Designing an antibody Fv against a response regulator

The target is a response regulator transcription factor from Eggerthellaceae, possibly a single domain of it.

Target sequence: SRDRRGERDLEARVCLAAARYKLSPREQEVLAIWATGHTGAYIEKQLFISKNTVKTHLNHIYAKTKTANREELLELLEALDEQS

Starting Fv, with each chain numbered sequentially: VH: QVQLQQSGAELSKPGASVKMSCKASGYTSLVEYIHWIKQRPGQGLEWIGYINLYKGRTEYNQNFKDKATLTADKSSSTAYMELSSLTSEDSAVYYCARLGSTDDYWGQGTTLTVSS VL: DIQLTQSPSSLAVSAGDNVTMSCKSSQSLDYGDEAPILLAWYQQKPGQSPKLLIYWADTRASGVPDRFTGSGSGTDFTLTISRVQVEDLAIYYCHQSLSGYTFGGGTKLEIK

Predicted complex (target, then binder):
Amino acid sequence: SRDRRGERDLEARVCLAAARYKLSPREQEVLAIWATGHTGAYIEKQLFISKNTVKTHLNHIYAKTKTANREELLELLEALDEQS
Amino acid sequence: QVQLQQSGAELSKPGASVKMSCKASGYTSLVEYIHWIKQRPGQGLEWIGYINLYKGRTEYNQNFKDKATLTADKSSSTAYMELSSLTSEDSAVYYCARLGSTDDYWGQGTTLTVSS
Amino acid sequence: DIQLTQSPSSLAVSAGDNVTMSCKSSQSLDYGDEAPILLAWYQQKPGQSPKLLIYWADTRASGVPDRFTGSGSGTDFTLTISRVQVEDLAIYYCHQSLSGYTFGGGTKLEIK
Repeated sequence: SRDRRGERDLEARVCLAAARYKLSPREQEVLAIWATGHTGAYIEKQLFISKNTVKTHLNHIYAKTKTANREELLELLEALDEQS
Repeated sequence: QVQLQQSGAELSKPGASVKMSCKASGYTSLVEYIHWIKQRPGQGLEWIGYINLYKGRTEYNQNFKDKATLTADKSSSTAYMELSSLTSEDSAVYYCARLGSTDDYWGQGTTLTVSS
Repeated sequence: DIQLTQSPSSLAVSAGDNVTMSCKSSQSLDYGDEAPILLAWYQQKPGQSPKLLIYWADTRASGVPDRFTGSGSGTDFTLTISRVQVEDLAIYYCHQSLSGYTFGGGTKLEIK
């Protein structure tokens, strides 16, 4: 969504995911964009990285979080805010 | 690492219900999806649904939403599947599985026989 | 709902042959050029649970011999087994996790 509160909440959850699942700084940046529904091509342009590099980061994110798709990643991110 | 241990074989009569279990160990994620898959003798794999082991959220194949009920006990890390109004068509091996993007873990299967 | 159609339903070959089997999706599984294609192949040997063979359309799971090759994009996917071994006797299933979770009907490989 375009709500500024929603953007801040997503950024915080991505940060928590990066800490918990040991994502690299680049993987964290990729996850933040990927979780908004944008394409890999969009990530290439926003982060100035190659097609293969985006694929490598997404592969690592899926492997480290043990999620099968973007929907599972989003549910994971939502669950992190509930963790005490 | 991740291990899925399923309950033993079941013999049931038509019209009854049965509840089988899948105990997970070695999980490290906040969202642990346990999938259930049906395989009738000599036939392929049918996805039944999944349950998030710790949050209890479920998703079902529409063909099974009136047949299967998925529940979980997070204190014991155990997922359950209950099959209702049994018929001979429910005779199958039922697997629980963790289907990650790069790895998979399957239980050994629970054989259900519904005898008339 | 995404349907996966596998062909052929079965085939029999001699050890050493090369084989190819098909998985066709009712809709495109591409999400973008850089995104993983969420199409997997599973192998199920007689009396065993299924086991992941290929993920992201073309990437071999850990321990899978390089004679197993996945390829394809869009709606058309292929599993190729070069120089088939006796231990490759199994049913092979494709699986998608882009929208819902769907298995194909399977391709049974027999060794003459």

All structures and binding effects described here are computed and would need confirming by experiment.

The first variant combines heavy-chain L30F and S101Y with light-chain L38Y. L30 rests against target R20 and L80, S101 touches target A68 and hydrogen-bonds to the T67 backbone, and L38 meets target N69. After these mutations, predicted affinity is lower. F30 trades L80 for target Y21, Y101 touches T67 and A68 without the hydrogen bond, and Y38 stays on N69. Three larger side chains may crowd the interface, but none can be singled out.

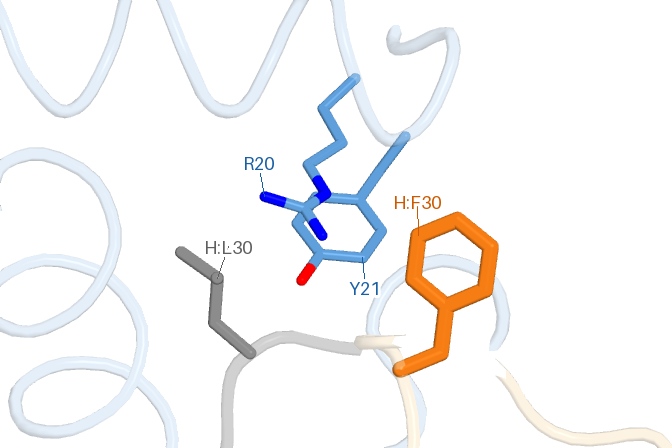
Heavy-chain L30F near target R20 and Y21, with the old binder laid onto the new pose; the old side chain is gray, the new one orange and target residues blue. The close-ups each come from a single predicted structure, whose polar contacts are dashed; only those that persist from model to model count as bonds in the text.

Next, light-chain D33W and W56Y are examined. D33 lies against target K51, and W56 against target N59. Predicted binding is diminished. The variant cannot be placed reliably on the target, so its contacts offer no explanation.

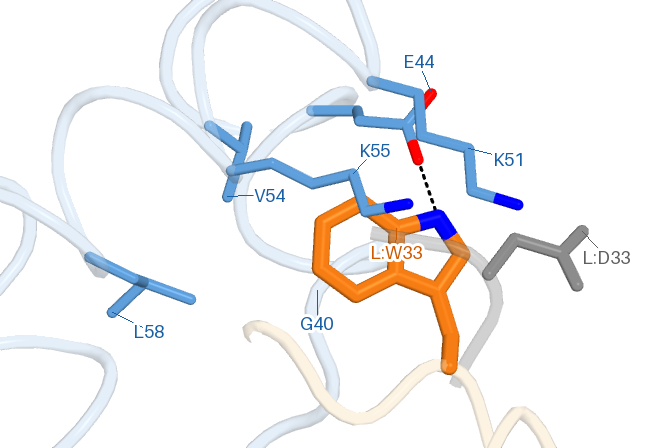
Light-chain D33W with target G40, E44, K51, V54, K55 and L58.

Heavy-chain K55Y replaces a lysine that forms a salt bridge with target E82, while light-chain D33E lengthens the acid beside target K51. The pair brings essentially no predicted change from the best design so far, and is not kept. Y55 touches target A79 and hydrogen-bonds to E82, while E33 only grazes target A41. Gains and losses may roughly cancel.

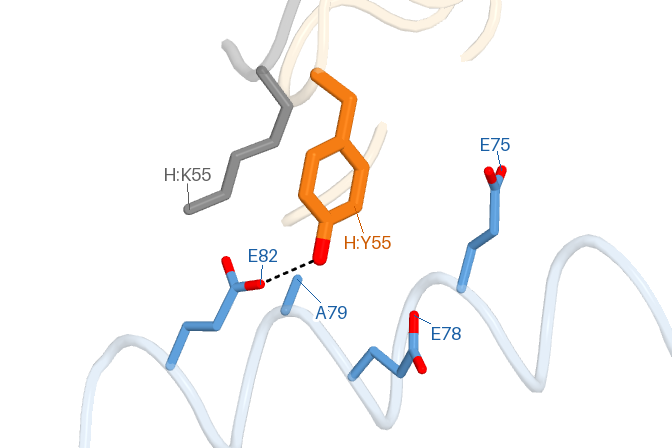
Heavy-chain K55Y with target E75, E78, A79 and E82.

Light-chain D33V, on its own, removes the acid next to target K51. The computed verdict is reduced binding. V33 makes no lasting contact, and nearby light-chain Y31 and E34 lose target W34 and V54, respectively. An acid may help position this CDR-L1 loop in a way that a branched hydrophobic residue cannot.

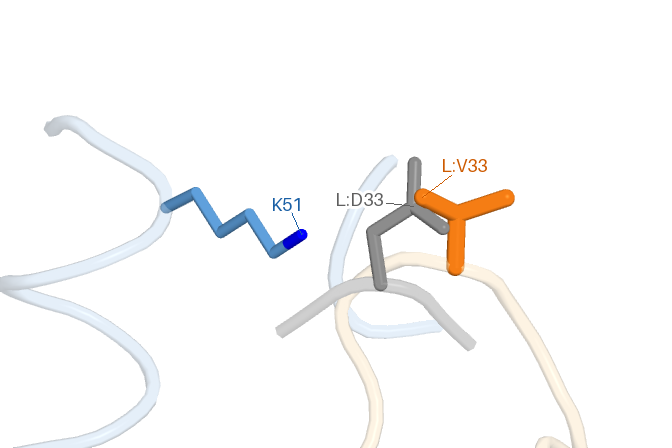
Light-chain D33V with target K51.

Light-chain E34K reverses the charge of a residue that touches target G40, A41, E44, K51 and V54 and hydrogen-bonds to the A41 backbone. The mutation is predicted to weaken affinity, and no dependable binding mode emerges. Although it removes a like-charge pairing with E44, it may create another with K51.

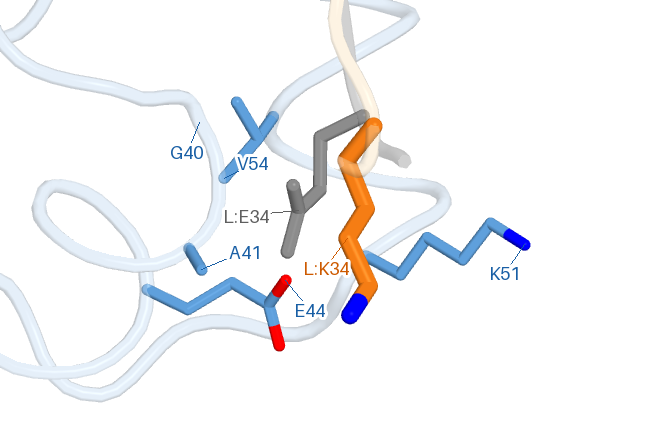
Light-chain E34K with target G40, A41, E44, K51 and V54.

Light-chain E34K is then combined with light-chain W56N and heavy-chain R98Y. Besides the glutamate's contacts around target A41, this puts at stake W56 against target N59 and the hydrogen bond from R98 to the target K66 backbone. After these mutations, predicted affinity is far lower, and the complex is too uncertain to interpret. The drop exceeds that for E34K alone, suggesting that one or both added mutations carry a cost.

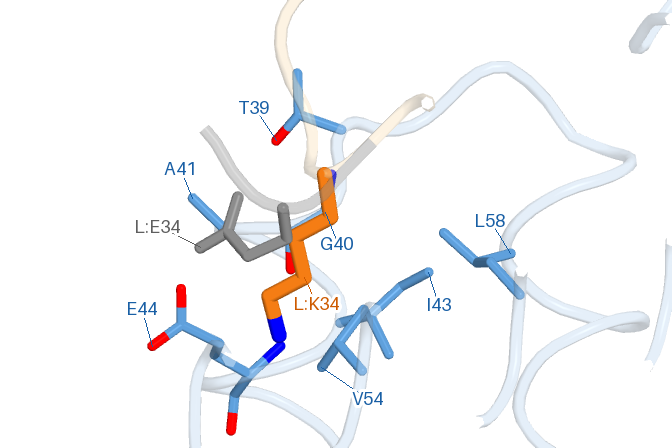
Light-chain E34K, laid onto the earlier design's pose, with target T39, G40, A41, I43, E44, V54 and L58.

Here heavy-chain R57H and light-chain E34Y are examined. R57 forms a salt bridge with target E75, and E34 sits close to the like-charged target E44. Predicted binding is about the same, and the pair is set aside. Y34 touches the same target residues as the glutamate and hydrogen-bonds to E44, but H57 scarcely reaches E75. Relief of one repulsion may offset the lost salt bridge.

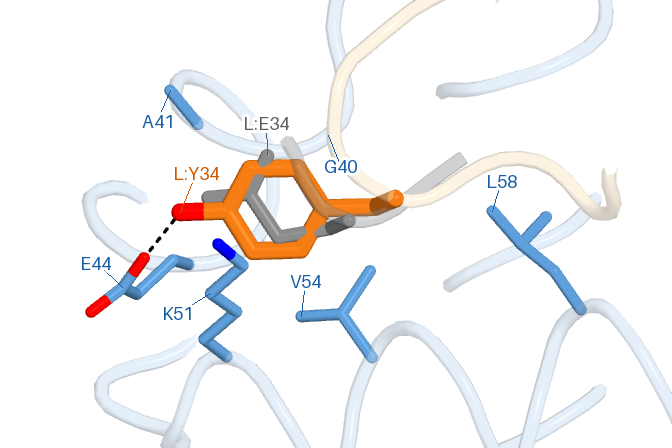
Light-chain E34Y with target G40, A41, E44, K51, V54 and L58.

Another variant joins heavy-chain R98W to light-chain E34F and W56K, replacing residues that meet the target at the K66 backbone, around A41 and at N59, respectively. It is a large predicted regression from the best design so far, with no trustworthy placement on the target. Both variants that replace R98 and W56 together fare very poorly, which suggests that at least one of the two matters.

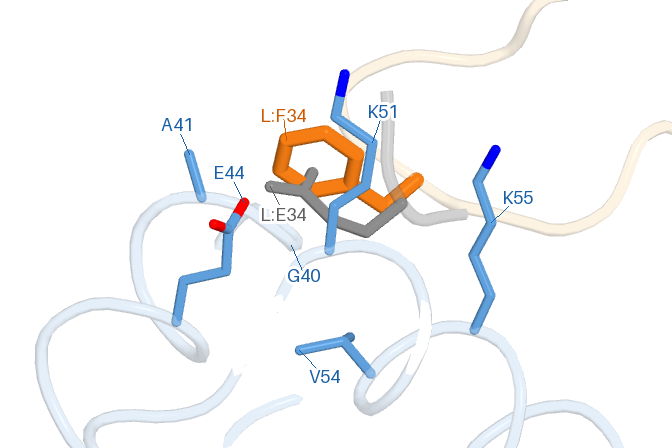
Light-chain E34F with target G40, A41, E44, K51, V54 and K55.

Heavy-chain G100W is paired with light-chain A35S. G100 only brushes target K66 and A68, while A35 touches target W34. The computed verdict is improved binding, and both mutations are carried forward. W100 lies against target K66 and T67, and S35 keeps W34 while adding a hydrogen bond to the target G40 backbone. Heavy-chain S101 and light-chain D33 gain backbone-to-backbone hydrogen bonds with target T67 and G40, respectively, although heavy-chain D103 loses its salt bridge to K66. Filling the space beside the glycine and securing the light-chain loop could both contribute.

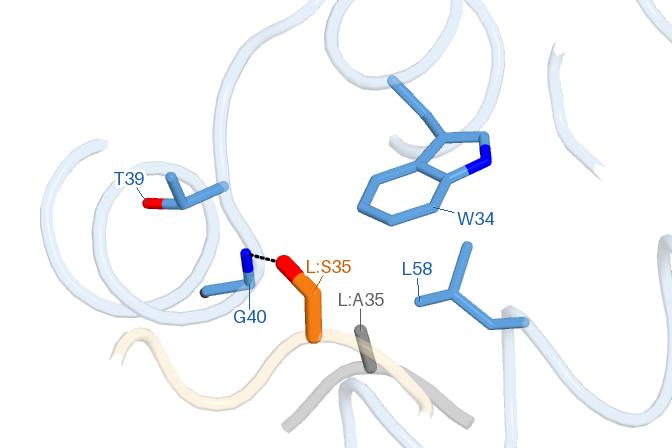
Light-chain A35S with target W34, T39, G40 and L58.

Heavy-chain S101A removes the hydroxyl from a residue that now touches target Y62 and A68 and bonds through its backbone to target T67. The mutation improves predicted affinity and is kept. A101 makes the same contacts, so they do not explain the gain. Plausibly, the backbone hydrogen bond needs no hydroxyl, and a methyl group is easier to bury against Y62 and A68.

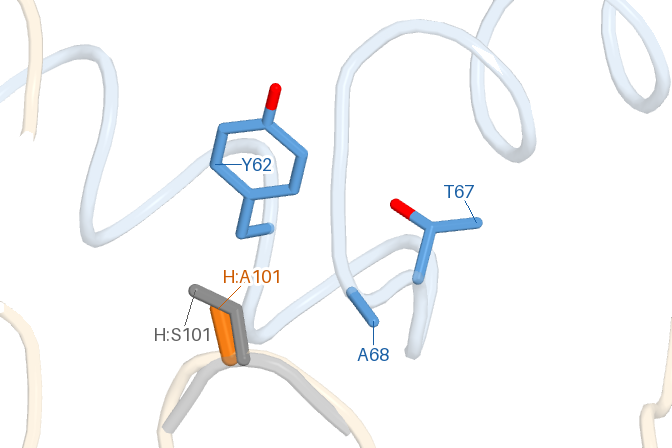
Heavy-chain S101A with target Y62, T67 and A68.

Heavy-chain Y27N and Y33D replace two tyrosines. Y27 touches target K66, while Y33 lies against target E72 and E75 and hydrogen-bonds to the latter. After these mutations, predicted affinity is much lower. N27 hardly reaches K66, and D33 places a negative charge beside both glutamates. Repulsion and lost aromatic contact are likely causes, though their shares are unknown.

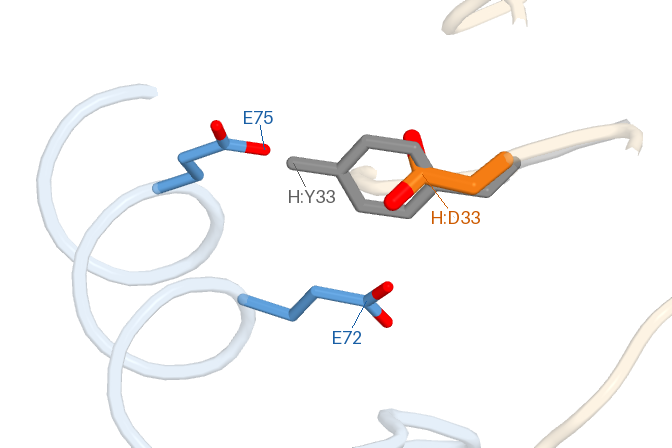
Heavy-chain Y33D with target E72 and E75.

Next, light-chain D33H is examined. In the best design so far, D33 touches target T39 and forms backbone-to-backbone hydrogen bonds with target G40 and A41. Predicted binding is diminished. H33 loses those bonds and only skims T39. As with valine, the result suggests that this side chain influences how the whole loop sits.

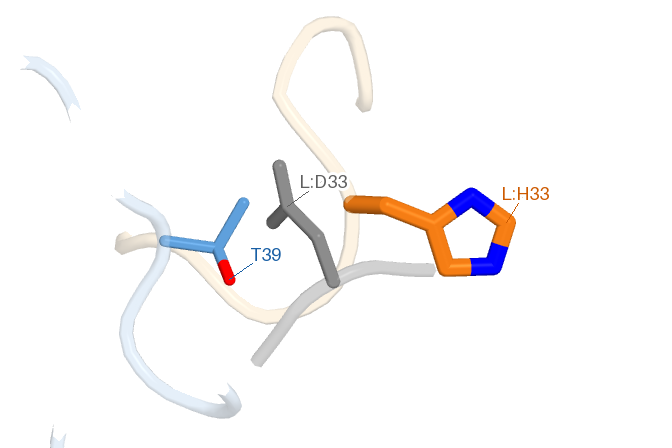
Light-chain D33H with target T39.

Heavy-chain S29F and K55R are introduced with light-chain S35I. S29 has only a glancing contact with target Y21, K55 pairs with target E82, and S35 touches target W34 and bonds to the G40 backbone. The variant is a predicted improvement on the best design so far, and all three mutations are retained. F29 rests against target Y21 and K66, R55 forms salt bridges with both E75 and E82 while touching target A79, and I35 shifts to target K51 and K55. Added nonpolar contact and arginine's broader reach probably outweigh the lost G40 bond, but no mutation is tested alone.

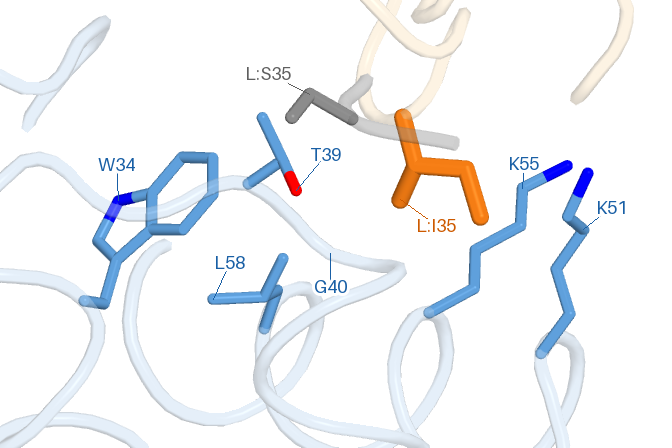
Light-chain S35I with target W34, T39, G40, K51, K55 and L58.

Heavy-chain T102I enlarges a CDR-H3 residue that sits against target A63. The computed verdict is sharply reduced binding. I102 still touches A63, so the contacts leave the loss unexplained. The site may be too tight for isoleucine, or may favor threonine's hydroxyl.

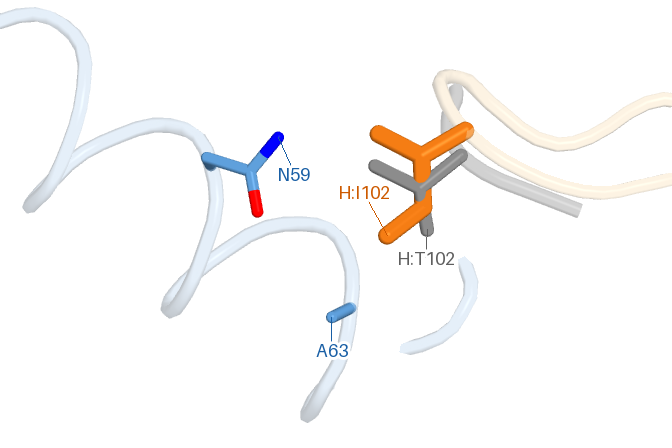
Heavy-chain T102I with target N59 and A63.

Heavy-chain A101Y is combined with light-chain Y101V. The alanine fits against target Y62 and A68 and bonds to the T67 backbone, while the light-chain tyrosine hydrogen-bonds to target N69 and E72. Together the mutations greatly weaken predicted affinity, leaving the binding geometry unresolved. Valine cannot make the tyrosine's side-chain hydrogen bonds, and a ring may crowd the alanine's site, as it may have in the first variant.

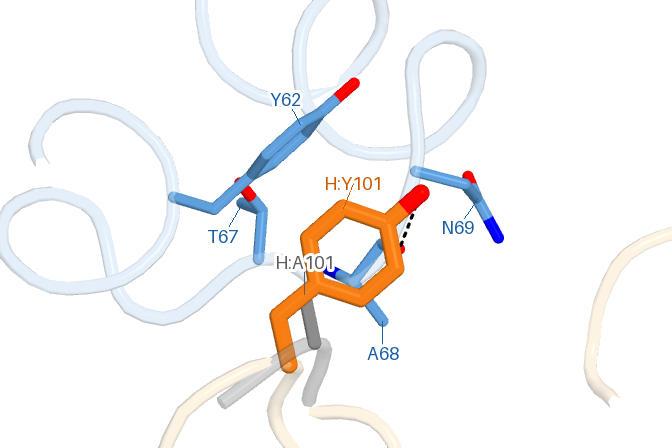
Heavy-chain A101Y with target Y62, T67, A68 and N69.

Heavy-chain Y33S, R57T and A101E alter two partners of target E75, along with the alanine beside target Y62, T67 and A68. After these mutations, predicted affinity is far lower, and no credible arrangement of the complex is found. Shortening both E75 partners and pushing a charge into a snug site could each be costly.

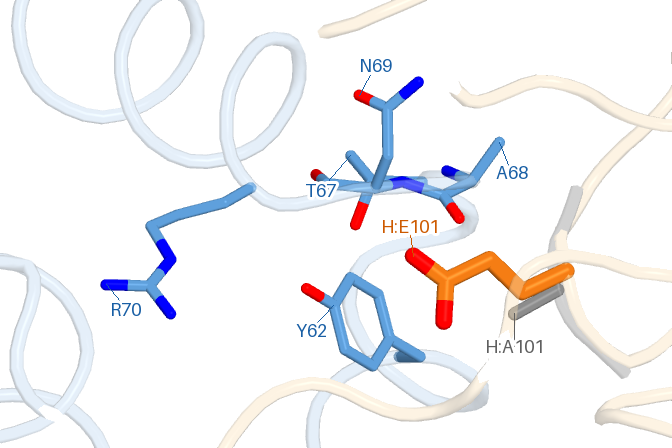
Heavy-chain A101E, laid onto the earlier design's pose, with target Y62, T67, A68, N69 and R70.

Here heavy-chain L30T, R55W and W100H are examined. On the target, L30 now touches L80 and Q83, R55 bridges E75 and E82, and W100 lies against K66 and T67. Predicted binding is greatly diminished. T30 makes only faint contacts, W55 touches A79 and E82 without salt bridges, and H100 keeps only K66. Each position gives something up, so the losses may accumulate.

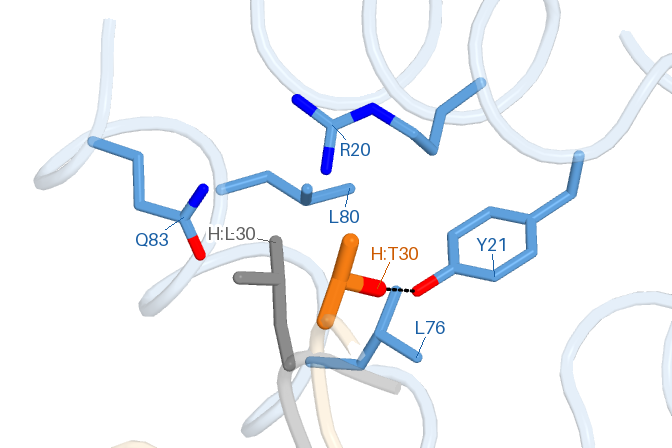
Heavy-chain L30T with target R20, Y21, L76, L80 and Q83.

Heavy-chain T102G removes the side chain that meets target A63. The result is a large predicted regression from the best design so far. G102 has no persistent contact, and neighboring A101 loses both target A68 and its backbone bond to T67. Since isoleucine also fares poorly, threonine probably offers a particular size and polarity that hold CDR-H3 in place.

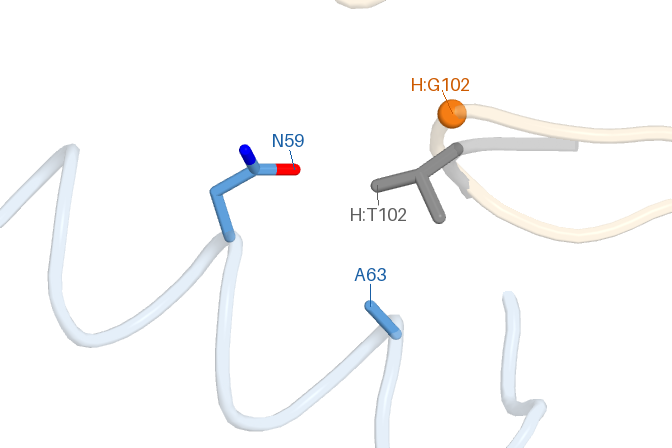
Heavy-chain T102G with target N59 and A63.

The best design overall carries heavy-chain S29F, K55R, G100W and S101A, together with light-chain A35I, reached by way of serine. It is predicted to bind far better than the starting Fv, and its interface is modelled with confidence.

Final sequence: VH: QVQLQQSGAELSKPGASVKMSCKASGYTFLVEYIHWIKQRPGQGLEWIGYINLYRGRTEYNQNFKDKATLTADKSSSTAYMELSSLTSEDSAVYYCARLWATDDYWGQGTTLTVSS VL: DIQLTQSPSSLAVSAGDNVTMSCKSSQSLDYGDEIPILLAWYQQKPGQSPKLLIYWADTRASGVPDRFTGSGSGTDFTLTISRVQVEDLAIYYCHQSLSGYTFGGGTKLEIK

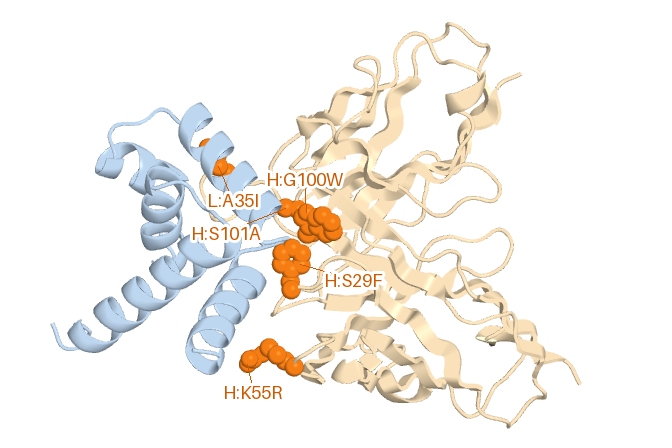
The final complex, with the target in pale blue, the binder in pale orange and side chains that differ from the start as orange spheres.

The predictions favor a closely fitted CDR-H3 against target Y62, A63 and the K66 to A68 loop. Heavy-chain position 101 does best with a small nonpolar side chain, and position 102 with threonine rather than isoleucine or glycine. These preferences rest on single mutations. R98 bonds to the backbone of the same loop, and combined variants support large aromatics at heavy-chain 100 and 29, beside target K66 and Y21.

On the acidic surface formed by target E72, E75 and E82, the predictions favor hydrogen-bond donors and positive charge, supplied by heavy-chain Y33, R55 and R57 and light-chain Y101. Heavy-chain L30 and V31 cover the neighboring target L80 and L76. Acidic or shortened replacements in this region are best avoided, though they are tested only in combination.

Elsewhere on the light chain, the predictions favor an acid at 33 near the target G40 and A41 backbone, isoleucine at 35 against target K51 and K55, and retention of W56, which in the final model touches target K55, L58, N59 and Y62. They disfavor valine or histidine at 33 and lysine at 34, even though that lysine would appear to complement target E44.